Reading the interface of a minibinder against NudJ

The binder covers a patch of the Oxalobacter phosphatase NudJ where strands and their adjoining loops meet a short helical stretch. This surface offers aromatic and aliphatic side chains, exposed backbone groups and scattered charges. All structures and binding outcomes described here are computed, and none has been measured.

Target sequence: MIKPEITVATVIEKDNRFLLVEEETEYGILLNQPAGHLEADESLAEAAVRETLEETACELIPEALVGVYLLQYNLKNNEKVSFLRFTFTGDIGLKQDRPLDPDILRTVWMTYEEIVACPERHRSALVLKSIDDYRKGQRMPLSVLSTFFVERK

Starting binder, 64 residues: MANELVNVDDLSDEDYELAKELYARFQAESEGAGKEYTEEPFDDYLSMQTYEQAQRMAEIVRSE

The binder's second helix sets Tyr45 and Met48 between target Tyr27 and the target segment from Pro119 to Ala125. Its first helix reaches target Ile29 and Glu120, and its third covers target Pro119. Each variant is made from the baseline, meaning the best design so far, and mutations are always in the binder.

The first variant changes Ser30 to Thr and Gly32 to Arg. Both lie in a loop, where Ser30 rests on target Ile29 and Gly32 has no lasting contact. With these mutations, the binder likely ranks alongside the baseline, which stays. Thr30 still meets Ile29, Arg32 finds no steady partner, and binder Lys35 loses its salt bridge to target Glu24.

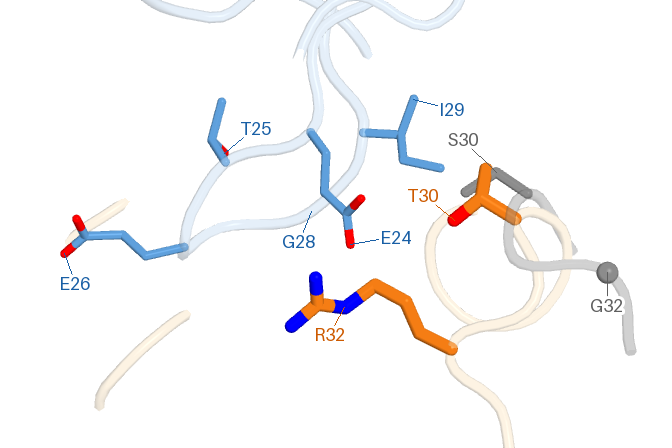
Ser30 to Thr and Gly32 to Arg near target Glu24 and Ile29, with old side chains gray, new ones orange and target residues blue. Only one of the repeated predictions is pictured each time, with dashes for its possible hydrogen bonds; the description keeps to bonds found in a majority of the models.

Next come Leu5 to Tyr, Leu22 to Phe and Asp44 to Glu. Leu5 touches target Leu71 and Tyr73, Leu22 touches target Glu120, and Asp44 lies against target Tyr27 and Leu75 while hydrogen bonding to the Lys76 backbone. The combination appears highly detrimental to predicted binding. No reliable placement emerges, so crowding by the three larger side chains is only a possible explanation.

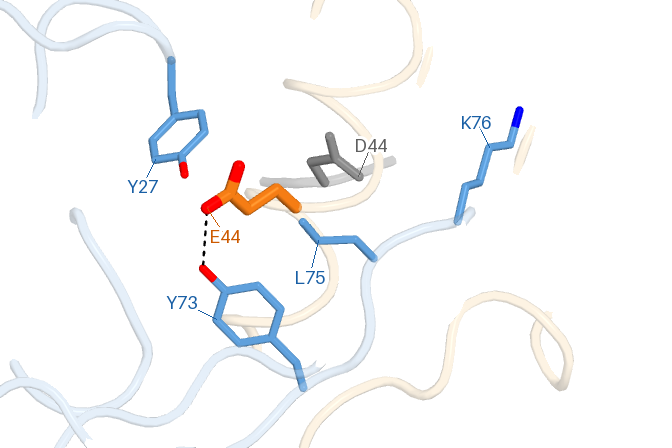
Asp44 to Glu beside target Tyr27, Leu75 and Lys76.

Leu22 to Gln and Glu31 to Leu alter residues that contact target Glu120 and Ile29, respectively. Here predicted binding is essentially unaffected, and neither is kept. Gln22 adds a hydrogen bond to Glu120, but Leu31 only grazes Ile29, and binder Lys35 and Gln53 release target Glu24 and Pro119. Gains and losses may cancel.

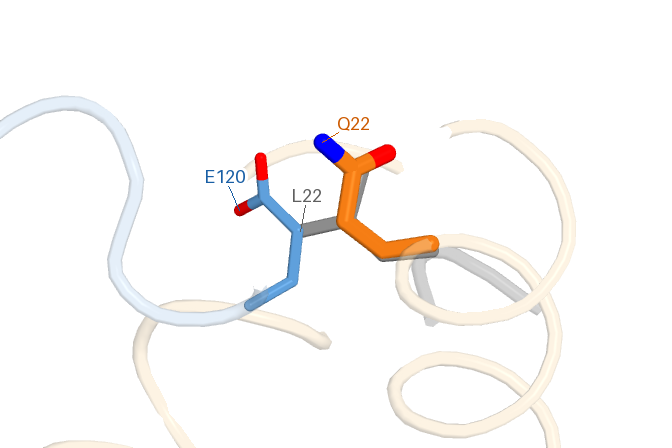
Leu22 to Gln beside target Glu120.

Another variant pairs Ser47 to Phe with Arg56 to His. Ser47, in the second helix, skims target Tyr73 and Asn74, while Arg56, in the third, leans on target Val116 and Pro119. The computed outcome is a large loss of binding. The binder has no dependable position, perhaps because a phenyl ring cannot fit where serine does, or because histidine lacks arginine's reach.

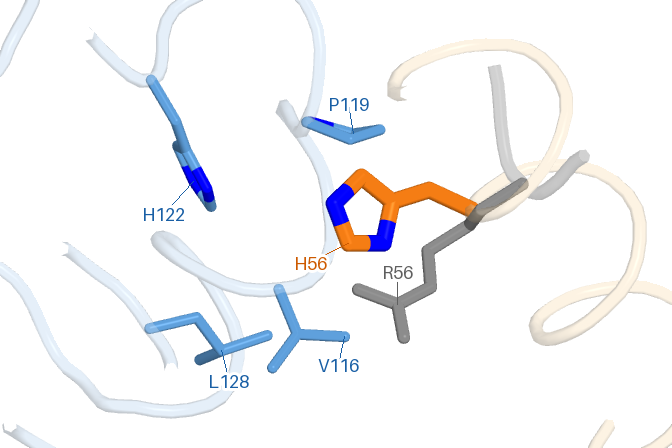
Arg56 to His, overlaid on the baseline pose, near target Val116 and Pro119.

Tyr45 to Val comes with Arg56 to Met. Tyr45 touches target Tyr27 and Leu30 and hydrogen bonds to the backbone of Pro119, Glu120 and His122, while Arg56 covers target Val116 and Pro119. This binder likely ranks far below the baseline. Met56 preserves both contacts, but Val45 keeps only Tyr27. Binder Gln27 also loses target Gly28 and Ile29, and binder Leu5 loses target Tyr73. Valine may be too short to fill the site, though its effect is not isolated.

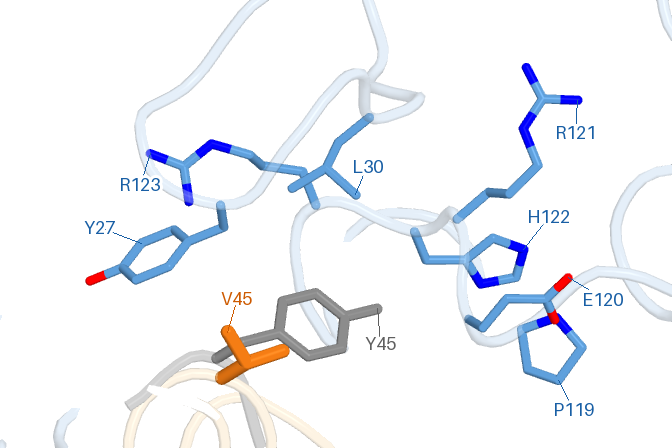
Tyr45 to Val among target Tyr27, Leu30, Glu120 and His122.

Now consider Phe26 to Leu, Met48 to Gln and Gln49 to Gly. Phe26 lies on target Glu120 and Arg121. Met48 contacts target Tyr27, Tyr73, Arg123 and Ser124, and pairs its backbone with that of Ala125. Gln49 touches target Ser124 and hydrogen bonds to the backbone of His122 and Arg123. Together these appear very harmful to modelled binding. The complex is uncertain, but glycine plausibly removes side-chain bonds and loosens the loop.

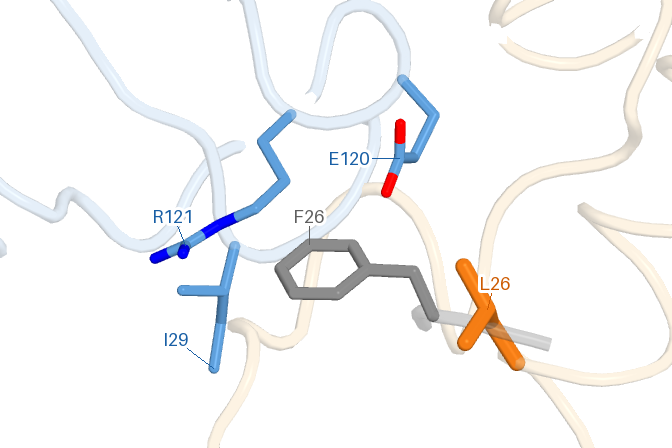
Phe26 to Leu, overlaid on the baseline pose, near target Ile29, Glu120 and Arg121.

Tyr45 to Asn and Met48 to Gln replace two second-helix residues lying against target Tyr27. Predicted binding suffers severely. With no trustworthy arrangement to inspect, one inference is that small, polar asparagine cannot replace the ring against target Leu30.

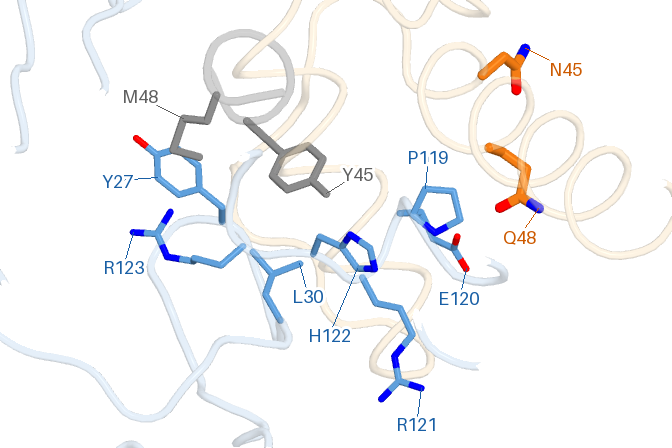
Tyr45 to Asn and Met48 to Gln, overlaid on the baseline pose, near target Tyr27, Leu30 and Arg123.

Asp15 to Val accompanies Tyr45 to Phe. Asp15, in the first helix, has no steady target contact, whereas Tyr45 both packs and bonds to the target backbone. The outcome is a predicted gain in binding, and both mutations enter the baseline. Phe45 sits against target Leu30 and Glu120 without those hydrogen bonds, and Val15 remains uninvolved. Binder Gln53 gains target Ala125, while some other contacts lapse, including binder Gln49's bond to target Arg123. The tyrosine hydroxyl may not repay the cost of leaving water, although Val15 could contribute indirectly.

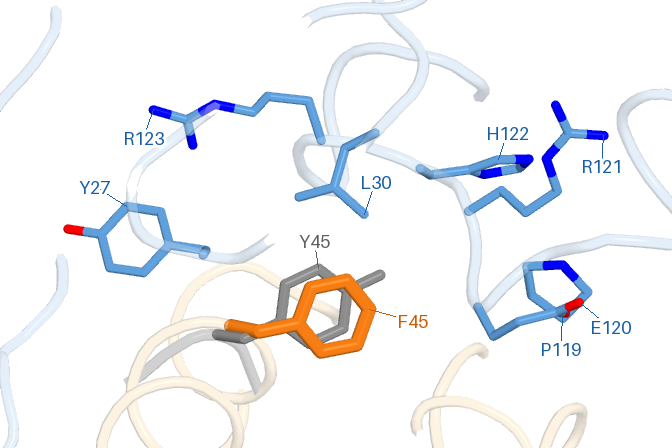
Tyr45 to Phe among target Tyr27, Leu30, Glu120 and His122.

Gly32 to Arg is then combined with Pro41 to Val. Gly32 has no regular partner, and Pro41, early in the second helix, now only brushes target Glu26 and Tyr27. The binder likely ranks above the baseline, and both mutations are carried forward. Arg32 forms a salt bridge with target Glu24, Val41 settles on Tyr27, and binder Glu31 pairs with target Arg106, while binder Ser30 eases off target Ile29. Either charge pairing or better cover of the aromatic ring could be responsible.

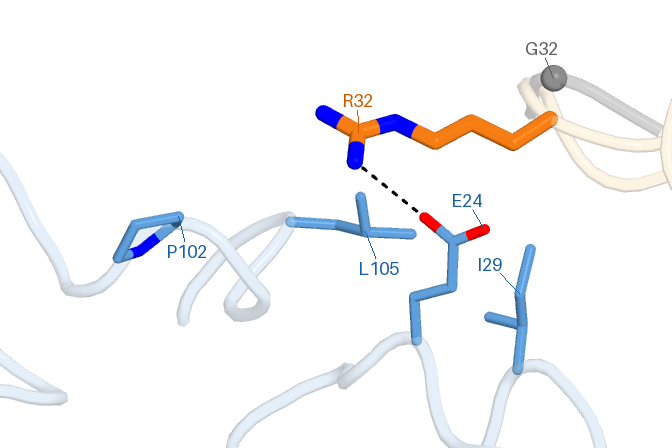
Gly32 to Arg near target Glu24, Ile29 and Leu105.

The next variant makes Ser30 to Leu, Asp43 to Trp and Phe45 to Met. Ser30 grazes target Ile29, Asp43 pairs with target Lys76, and Phe45 contacts target Leu30 and Glu120. The set appears strongly detrimental to predicted binding, and no convincing complex forms. Tryptophan cannot supply the salt bridge, and flexible methionine may substitute poorly for a flat ring.

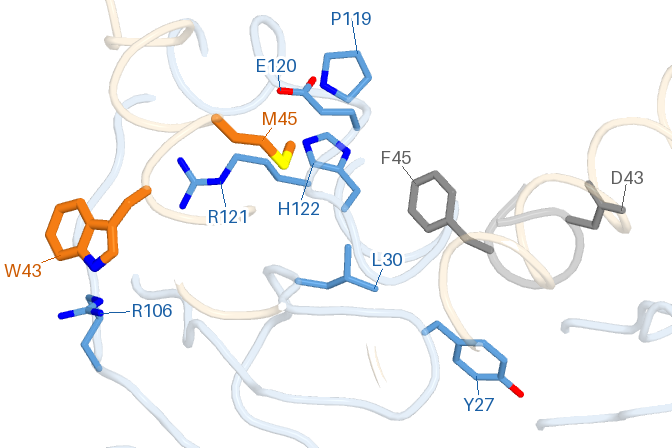
Phe45 to Met and Asp43 to Trp, overlaid on the baseline pose, with target Tyr27, Leu30 and Glu120.

Arg32 to Gly and Gln53 to Asn change the partner of target Glu24 and a third-helix residue lightly touching target Pro119, His122 and their neighbors. Computed binding is about the same, so the baseline stands. The salt bridge disappears, but Asn53 contacts Pro119 and bonds to its backbone, and binder Ser30 regains target Ile29. Either these compensate, or the bridge matters little.

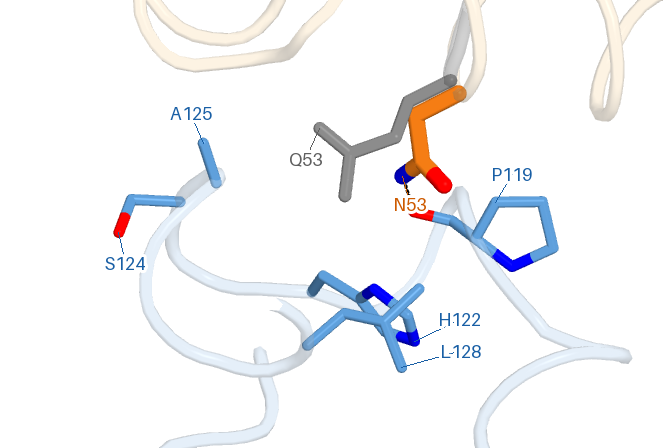
Gln53 to Asn near target Pro119, His122 and Ala125.

Asp44 to Val and Gln49 to Trp replace residues that hydrogen bond to the target backbone, at Lys76 and His122 respectively. The predicted result is a steep loss of binding. The binder cannot be placed with confidence, possibly because neither hydrophobic replacement reproduces those short-range polar contacts.

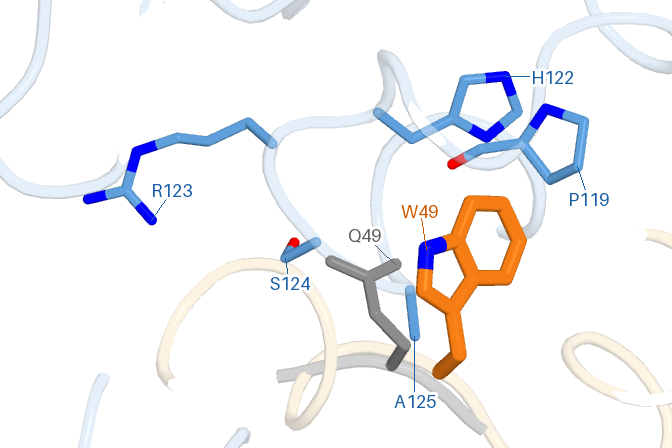
Gln49 to Trp, overlaid on the baseline pose, near target His122, Arg123 and Ser124.

Phe26 to Ala, Ser30 to Thr and Met48 to Gln follow. Phe26 now touches target Ile29, Glu120 and Arg121, Ser30 skims Ile29, and Met48 lies among target Tyr27, Tyr73, Arg123 and Ser124. This binder likely outranks the baseline, and all three mutations are kept. Gln48 retains most of methionine's contacts and adds hydrogen bonds to Tyr73 and Arg123. Thr30 rests on Ile29, Ala26 hardly reaches the target, and binder Glu31 loses target Arg106. An amide seems suited to the partly polar site around position 48, though the credit cannot be divided. The earlier losses involving Gln48 may therefore reflect its companion mutations.

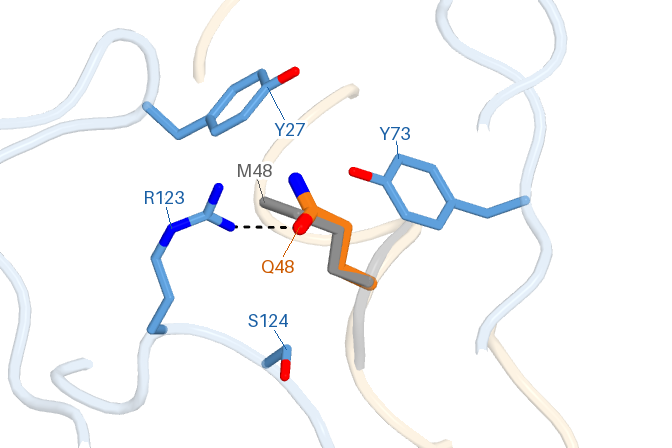
Met48 to Gln among target Tyr27, Tyr73, Arg123 and Ser124.

Thr30 to Ser and Arg32 to Lys alter two residues touching target Ile29, with Arg32 also paired to target Glu24. They appear inconsequential for predicted binding and are not adopted. Ser30 holds Ile29 and Lys32 maintains the salt bridge, so the similar side chains probably do similar work.

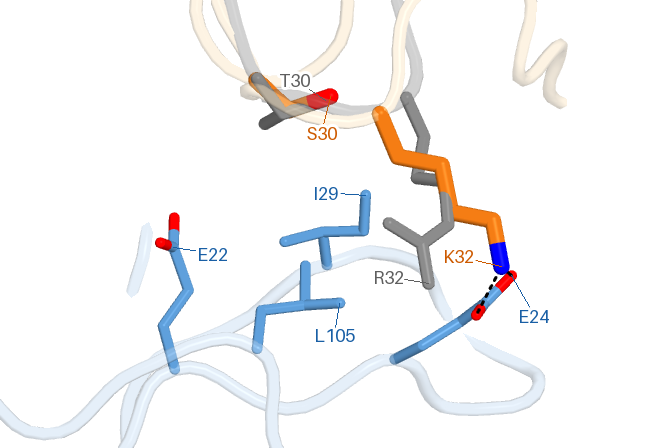
Arg32 to Lys and Thr30 to Ser near target Glu24 and Ile29.

Another variant combines Tyr23 to Asn, Ala26 to Gln and Gln48 to Arg. Tyr23 bonds to the backbone of target Tyr27, Ala26 brushes target Glu120 and Arg121, and Gln48 bonds to target Tyr73 and Arg123. Modelled binding suffers greatly. Asn23 loses the backbone bond, and Arg48, while keeping many contacts, brings its positive charge close to Arg123. Either defect could outweigh the new bonds from binder Gln26 and Tyr37 to the target backbone at Ile29 and Tyr27.

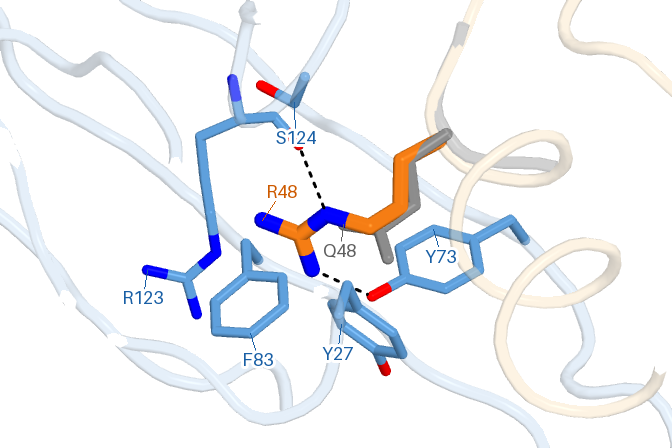
Gln48 to Arg among target Tyr27, Tyr73 and Arg123.

Glu31 to Leu is paired with Phe45 to Asp. Glu31 only skims target Leu105, while Phe45 lies against target Leu30 and Glu120. The outcome is a large predicted loss of binding, with no credible docking. A carboxylate would probably be poorly accommodated between a hydrophobic leucine and another acid.

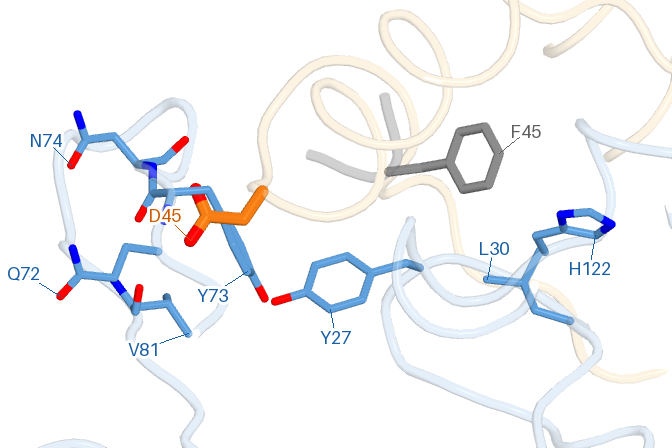
Phe45 to Asp, overlaid on the baseline pose, near target Tyr27, Leu30 and His122.

The best design overall carries Asp15 to Val, Phe26 to Ala, Ser30 to Thr, Gly32 to Arg, Pro41 to Val, Tyr45 to Phe and Met48 to Gln. It is predicted to bind far better than the starting binder, with a confidently modelled interface.

Its sequence: MANELVNVDDLSDEVYELAKELYARAQAETERAGKEYTEEVFDDFLSQQTYEQAQRMAEIVRSE

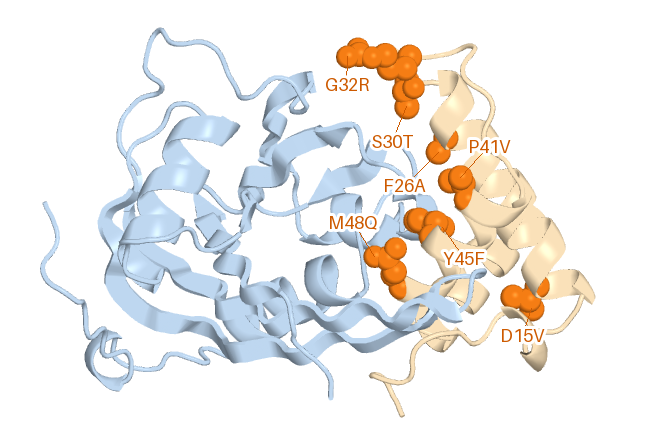
The final complex, with the target pale blue, the binder pale orange and side chains that differ from the start as orange spheres.

The predictions favor an interface centered on the binder's second helix. At position 45 they favor an aromatic ring, with phenylalanine against target Leu30 and Glu120 in the best design. Every variant with valine, asparagine, methionine or aspartate there fares far worse. They also favor designs with glutamine at 48, bonding to target Tyr73 and Arg123, and valine at 41, against target Tyr27. Around this core, they support keeping binder Tyr23, Asp44 and Gln49 for their bonds to the target backbone, Asp43 for target Lys76, and the third helix over target Pro119.

Binder positions 30 to 32 are more tolerant, and position 26 can do without its ring. The predictions discourage positive charge beside target Arg123 and bulky aromatics in place of the polar residues at binder positions 43, 47 and 49. Because every variant combines mutations, each of these preferences remains an inference.